The target was a bacterial toxin of the BrnT family. Its binding site combined a strand at the start of the chain with neighbouring helices, and the binder was an 88-residue minibinder.

Target sequence: MTFEWDEKKNAINKKKHGISFEMAVRVFLDEKRVEKLDLEHSTLEEERINIIGRVSDMLVLFVVATDRKGNTRIISARRAEKDEEEEYYENYDAR

Starting binder sequence: SLETYDVTTKTTNGEEKTYKVEAYSPEELEEKALKLIKEVVRESGAEGVRLEYEYRDPEIKRLVSVTLVVYKDENGEPGDIETKLEEH

Predicted structure:
């Protein structure tokens, strides 16, 4: 899998949320991740996707990415909120 | 533990160099690579630099390849750095 990002945005995200984009890409290794297409911000050529995925036993992330022809660009990443974490585990248990 | 990594730069004018970089973690390696690419683009006389390195991520147990690209901005300073990461 190949990922890309702007390093200035990575630095801002680390400072703001304490999450690096290097850590954020680990959500894509989580086979139980929840992916949601953001129709409002998507185009036919570039999809915006919200991902809820676990990167460790204690850490579930909410990641915003775009995907264009199999190239995934990381836009932002933060800890999942309570309702997002609950959604993740609801799908986890059902599978 | 302290590891030694090869970090390779290539400028738009064709200069190539390999640096031996010591780091205790992939995170420290990234910090040093970001400093290095800024120094190289600023000092080389070239308009841009591509920097590459690899490490084995202990958390996911995979080889990770990283590429950084930067061009000088209109003031001759390092512009925005683009990062590409590949997991093997």
């Amino acid at each position: 899998m190949t990922f890309e990002w702007d390093e200035k945005k990575n630095a801002i995200n680390k400072k703001k949320h304490g999450i690096s984009f290097e850590m954020a890409v680990r959500v894509f290794l989580d086979e139980k991740r929840v992916e949601k297409l953001d129709l409002e911000h998507s185009t036919l050529e570039e999809e915006r996707i919200n991902i809820i995925g676990r990167v460790s036993d204690m850490l579930v992330l909410f990641v915003v990415a775009t995907d264009r022809k199999g190239n995934t660009r990381i836009i932002s990443a933060r800890r999942a909120e309570k309702d997002e974490e609950e959604e993740y585990y609801e799908n986890y248990d059902a599978r | 533990s302290l590891e030694t990594y090869d970090v390779t730069t290539k400028t738009t004018n064709g200069e190539e160099k390999t640096y031996k970089v010591e780091a205790y973690s992939p995170e420290e390696l990234e910090e040093k690579a970001l400093k290095l690419i800024k120094e190289v683009v600023r000092e080389s006389g070239a308009e841009g630099v591509r920097l590459e390195y690899e490490y084995r991520d202990p958390e996911i147990k995979r080889l990770v390849s990283v590429t950084l690209v930067v061009y000088k901005d209109e003031n001759g300073e390092p512009g925005d750095i683009e990062t590409k990461l590949e997991e093997h």

All structures and binding effects described here came from computational prediction, and none was measured.

In the starting model, the binder's fifth strand and the loop leading into it ran alongside the target's first residues. Binder Ile81, Thr83, Leu85 and Glu87 made backbone hydrogen bonds to target Glu7, Trp5, Phe3 and Met1, respectively. The binder's first helix lay near target Glu7, Lys14 and Glu22, while binder Asp57, Glu59 and Ile60 met the target helix that carries Arg26 and Leu29. Each candidate was a single edit to the best design so far and was compared with that design.

## Candidate 1: Glu30 to Lys

Changing Glu30 to Lys, in the binder's first helix, was predicted to boost binding greatly. The glutamate had formed a salt bridge with target Lys14, but it also sat close to the negative charges of target Glu7 and Glu22. Lysine gave up the bridge to Lys14 and paired with both glutamates. The large gain probably arose because one edit removed repulsion and put attraction in its place, which shows why a salt bridge should be judged together with the charges around it. This candidate became the best design so far.

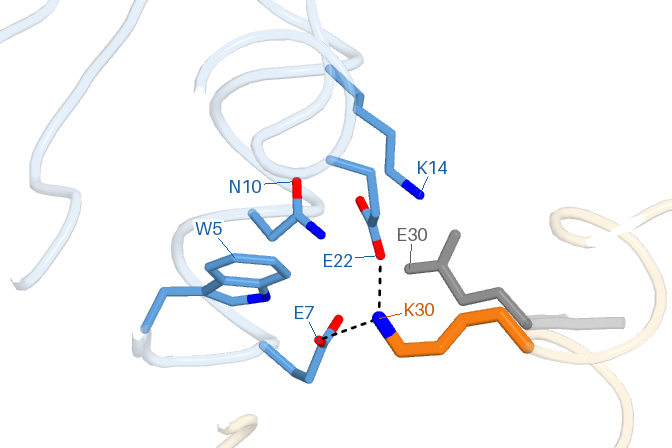
Binder Glu30 (gray) to Lys (orange), with target Trp5, Glu7, Asn10, Lys14 and Glu22 in blue. In every panel, a dashed line is a polar contact in that particular model; the discussion ignores those that don't recur across predictions.

## Candidate 2: Lys30 to Tyr

At the same helix position, Lys30 to Tyr had a negative predicted effect. The tyrosine hydrogen-bonded to target Trp5 and Glu7 and rested against these residues and Glu22, but the lysine's salt bridges were gone. Elsewhere, binder Glu31 gained a salt bridge with target Lys14, while binder Thr83 lost its hydrogen bond and packing with target Glu7. A neutral ring apparently could not make up for a positive charge in this acidic patch, and its bulk may have disturbed the neighbouring contacts. Lys30 was kept.

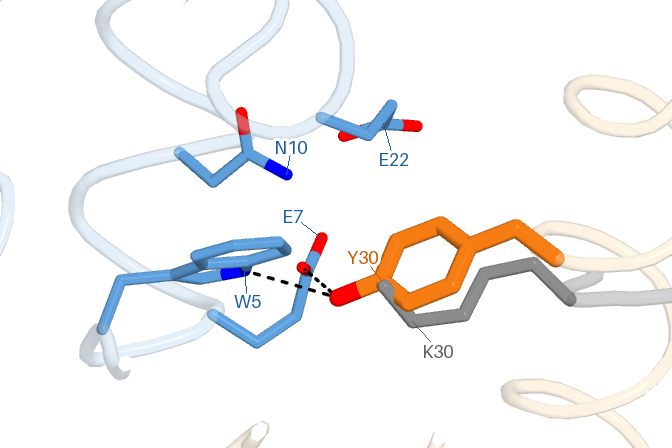
Binder Lys30 to Tyr, with target Trp5, Glu7, Asn10 and Glu22.

## Candidate 3: Glu87 to Lys

Near the end of the binder's fifth strand, Glu87 to Lys was predicted to diminish binding. Both residues made the backbone hydrogen bond to target Met1, and lysine added packing against target Phe3, so the contacts alone did not explain the loss. One possibility is that a positive charge was poorly suited to a spot with hydrophobic neighbours and target Arg26 in the vicinity. The edit was dropped.

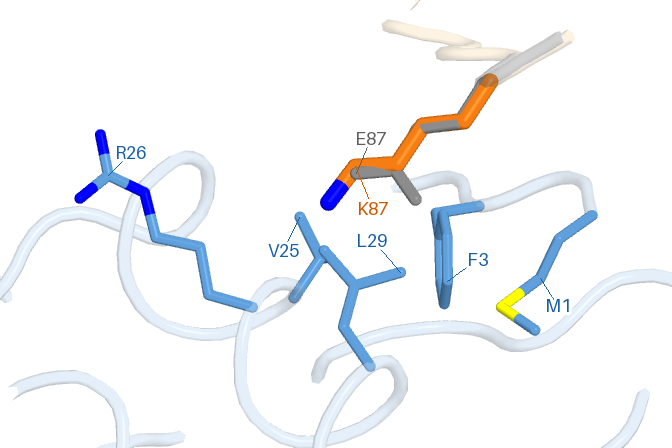
Binder Glu87 to Lys, with target Met1, Phe3, Val25, Arg26 and Leu29.

## Candidate 4: Asp80 to Ala

Predicted binding stayed about the same with Asp80 to Ala, in the loop before the binder's fifth strand. The aspartate had made a salt bridge with target Lys8 while lying near the like charge of target Asp6. Alanine had neither interaction and only grazed Asp6. Losing an attraction and a repulsion together may have left the balance unchanged. Asp80 remained.

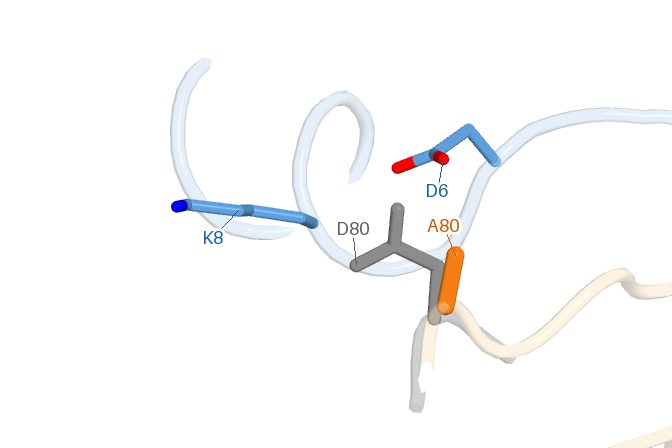
Binder Asp80 to Ala, beside target Asp6 and Lys8.

## Candidate 5: Glu59 to Leu

The predicted effect of Glu59 to Leu, in the loop after the binder's third strand, was neutral. In the best design so far, the glutamate both lay against target Arg26 and formed a salt bridge with it. Leucine preserved the packing without the charge pairing. This suggested that the bridge added little, as often happens when water competes for charged groups at a protein surface. The edit was not carried forward.

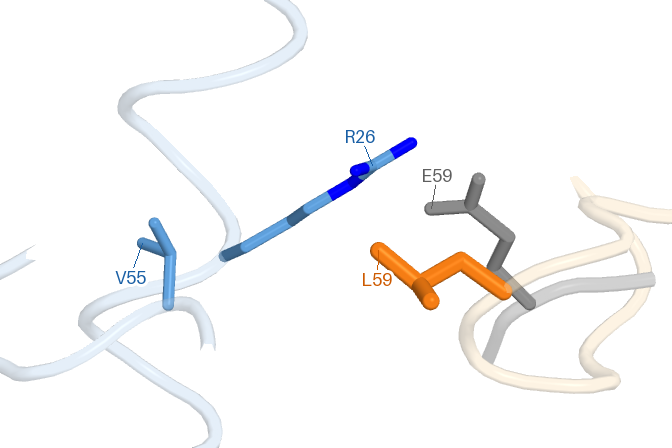
Binder Glu59 to Leu, with target Arg26 and Val55.

## Candidate 6: Glu87 to Ile

In the binder's fifth strand, Glu87 to Ile had a positive predicted effect. Isoleucine retained the backbone hydrogen bond to target Met1 and added side-chain packing against target Phe3. Its branched, nonpolar side chain is well suited both to a strand and to contact with an aromatic ring. Lysine had also reached Phe3 yet fared worse than glutamate, so the benefit probably depended on making that contact with an uncharged, hydrophobic residue. This candidate, carrying Lys30 and Ile87, became the best design so far.

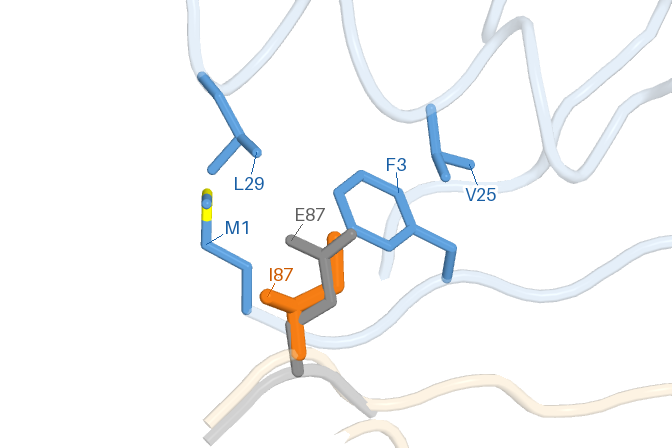
Binder Glu87 to Ile, with target Met1, Phe3, Val25 and Leu29.

## Candidate 7: Glu59 to Asp

Editing the binder's loop residue Glu59 to Asp left predicted binding essentially unchanged. Aspartate carries the same charge on a side chain one carbon shorter, and it maintained both the packing and the salt bridge with target Arg26. The loop and the long arginine side chain could presumably accommodate the difference in reach. Glu59 was retained.

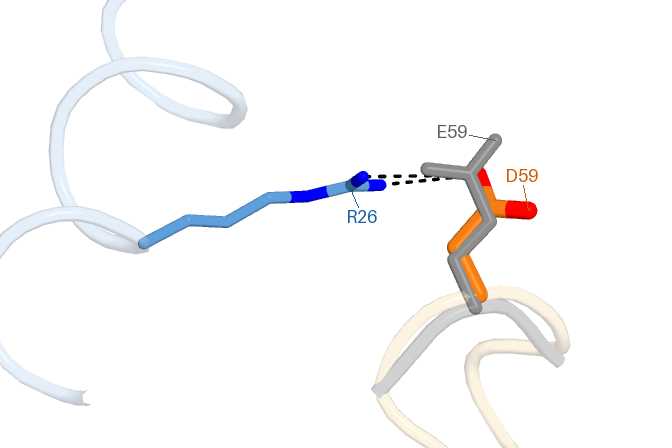
Binder Glu59 to Asp, beside target Arg26.

## Candidate 8: Thr83 to Arg

For Thr83 to Arg, in the binder's fifth strand, the predicted effect was negative. Arginine kept the backbone hydrogen bond to target Trp5 and the packing against Trp5 and Glu7. It exchanged threonine's hydrogen bond to Glu7 for salt bridges with target Glu7 and Glu22. Around it, binder Leu34 lost contact with Glu7, and binder Lys30 settled against Glu22.

New salt bridges can look attractive, but Lys30 already paired with these same glutamates. Another long, positive side chain may have crowded the patch while adding little attraction. Thr83 stayed.

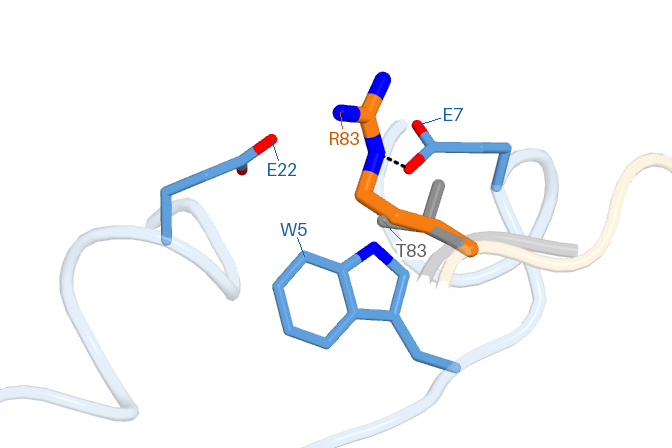
Binder Thr83 to Arg, with target Trp5, Glu7 and Glu22.

## Candidate 9: Glu59 to Tyr

The binder loop edit Glu59 to Tyr was predicted neither to boost nor to diminish binding appreciably. Tyrosine leaned on target Arg26 without the glutamate's salt bridge, and binder Asp57 also lost its bridge to that arginine. Farther away, binder Glu86 gained packing against target Thr2. These changes may have offset one another, or charge pairing with Arg26 may have mattered little. The best design so far did not change.

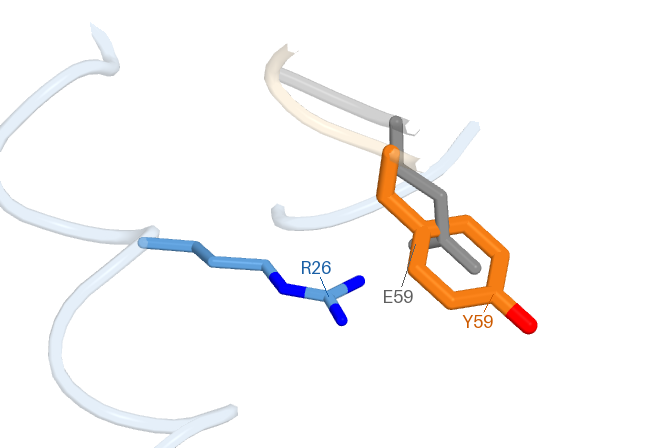
Binder Glu59 to Tyr, beside target Arg26.

## Candidate 10: Glu86 to Arg

Reversing a charge in the binder's fifth strand, Glu86 to Arg, had a neutral predicted effect. Both side chains made only glancing contact with target Met1 and Thr2. Successive side chains in a strand point to opposite faces, so position 86 probably faced away from the aromatic surface engaged by binder Leu85 and Ile87. Glu86 was kept.

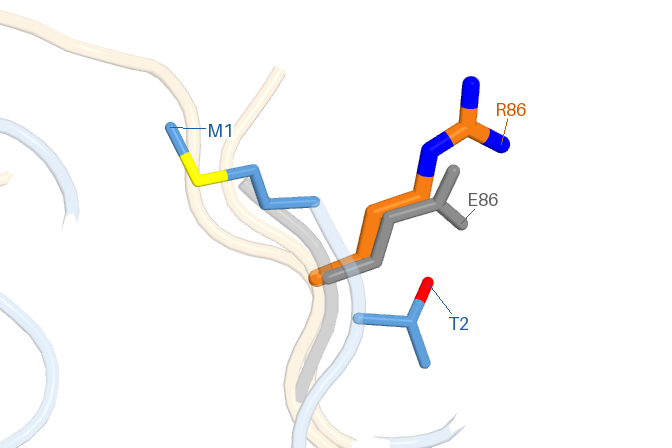
Binder Glu86 to Arg, near target Met1 and Thr2.

## Candidate 11: Thr83 to Ser

Little changed in predicted binding with Thr83 to Ser. Serine reproduced the contacts of this binder strand position: the backbone hydrogen bond to target Trp5, packing against Trp5 and Glu7, and the hydrogen bond to Glu7. Threonine's extra methyl group therefore seemed dispensable, but removing it brought no advantage, and the edit was set aside.

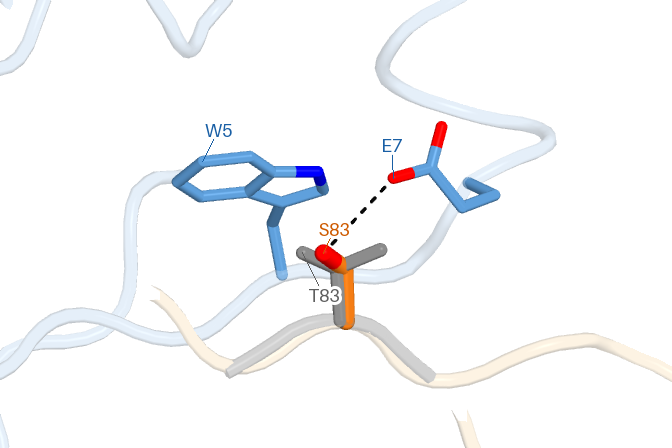
Binder Thr83 to Ser, with target Trp5 and Glu7.

## Candidate 12: Arg62 to His

In the binder's fourth strand, Arg62 to His made no clear difference to predicted binding. Arginine had only brushed target Leu29, and histidine did the same. With so little contact, the change in shape and charge probably had little to act on. Arg62 remained in place.

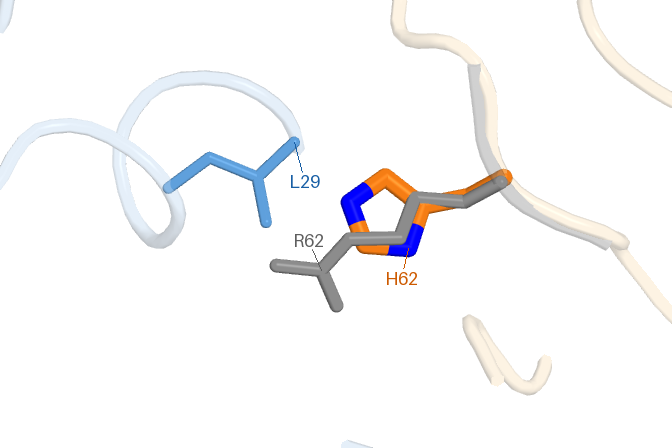
Binder Arg62 to His, near target Leu29.

## Candidate 13: Thr83 to Val

The predicted effect was neutral for Thr83 to Val in the binder's fifth strand. Valine resembles threonine in shape but has a methyl in place of the hydroxyl. It lost the hydrogen bond to target Glu7 while keeping the backbone bond to Trp5 and the packing against both residues. Binder Lys30 also gained packing against target Glu22. Taken with the serine and arginine results, this suggested that compact size mattered more here than the hydroxyl. Thr83 was retained.

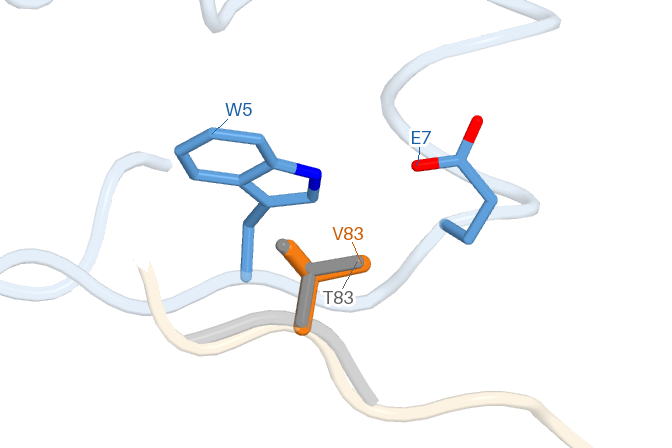
Binder Thr83 to Val, with target Trp5 and Glu7.

## Candidate 14: Lys84 to Arg

With Lys84 to Arg, also in the binder's fifth strand, predicted binding held about steady. In the best design so far, lysine made only slight contact with target Phe3 and Glu4, whereas arginine formed a salt bridge with Glu4. The cost of restraining a flexible side chain and displacing its water may have cancelled that attraction. The edit was not adopted.

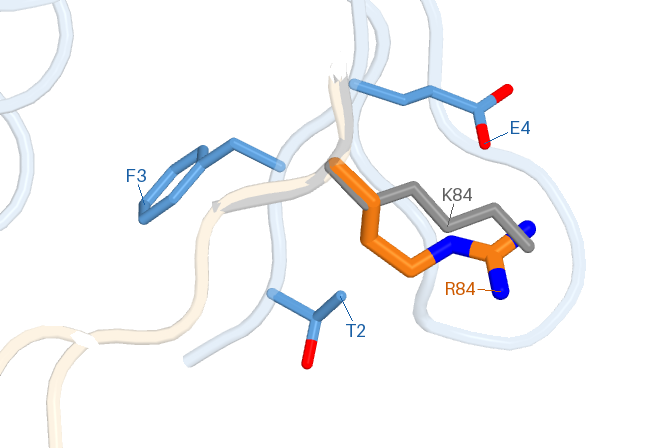
Binder Lys84 to Arg, with target Thr2, Phe3 and Glu4.

## Candidate 15: Leu63 to Lys

Changing Leu63 to Lys in the binder's fourth strand had no appreciable predicted effect. Neither residue made consistent contact with the target, which probably explains why even a switch from hydrophobic to charged was tolerated. Leu63 stayed.

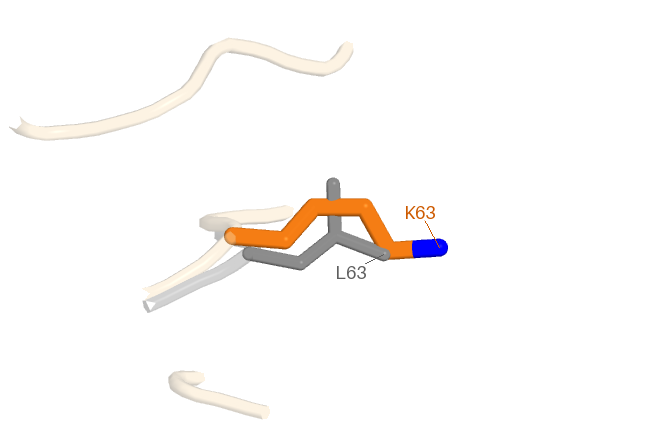
Binder Leu63 to Lys, with no target residue near enough to be shown.

## Candidate 16: Glu86 to Gln

Removing a charge from the binder's fifth strand, Glu86 to Gln, left predicted binding much as it was. Glutamine, like glutamate, merely skimmed target Met1 and Thr2. Negative, positive and neutral side chains had all performed similarly here, consistent with a peripheral role. Glu86 was kept.

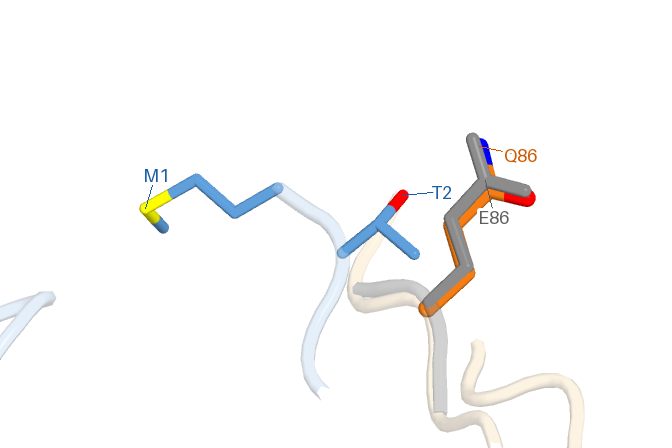
Binder Glu86 to Gln, near target Met1 and Thr2.

## The overall design and its lessons

The best design overall was candidate 6, which combined Glu30 to Lys with Glu87 to Ile. Relative to the start, the predicted effect on binding was large and positive, and the interface was modelled with confidence.

Final binder sequence: SLETYDVTTKTTNGEEKTYKVEAYSPEELKEKALKLIKEVVRESGAEGVRLEYEYRDPEIKRLVSVTLVVYKDENGEPGDIETKLEIH

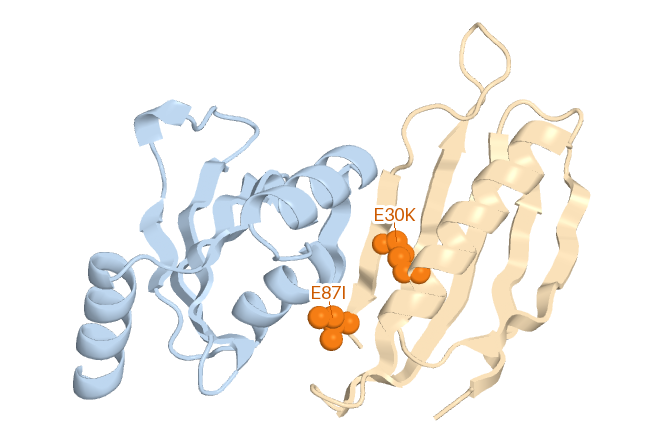
The whole final complex, with the target in pale blue, the binder in pale orange and the edited side chains Lys30 and Ile87 as orange spheres.

The predictions favored a binder that paired its backbone with the target's first residues through positions 81, 83, 85 and 87. Binder Leu85 against target Trp5, Leu34 and Ile81 against target Glu7, and Ile60 against target Arg26 and Leu29 supplied hydrophobic side chains, while binder Asp57 and Glu82 bridged to target Arg26 and Arg73, respectively. These supporting residues were never edited, so their preferences remained untested.

Among the edited positions, the predictions favored a positive lysine at 30, facing target Glu7 and Glu22, and a hydrophobic isoleucine at 87, against target Phe3. They also favored a small side chain at 83, where threonine, serine and valine served about equally. Binder positions 59, 62, 63, 80, 84 and 86 tolerated the edits tried, even where a salt bridge came or went. The choices to avoid, according to the predictions, were glutamate or tyrosine at 30, a charged residue at 87 (especially lysine), and a bulky arginine at 83 when Lys30 already served the acidic patch.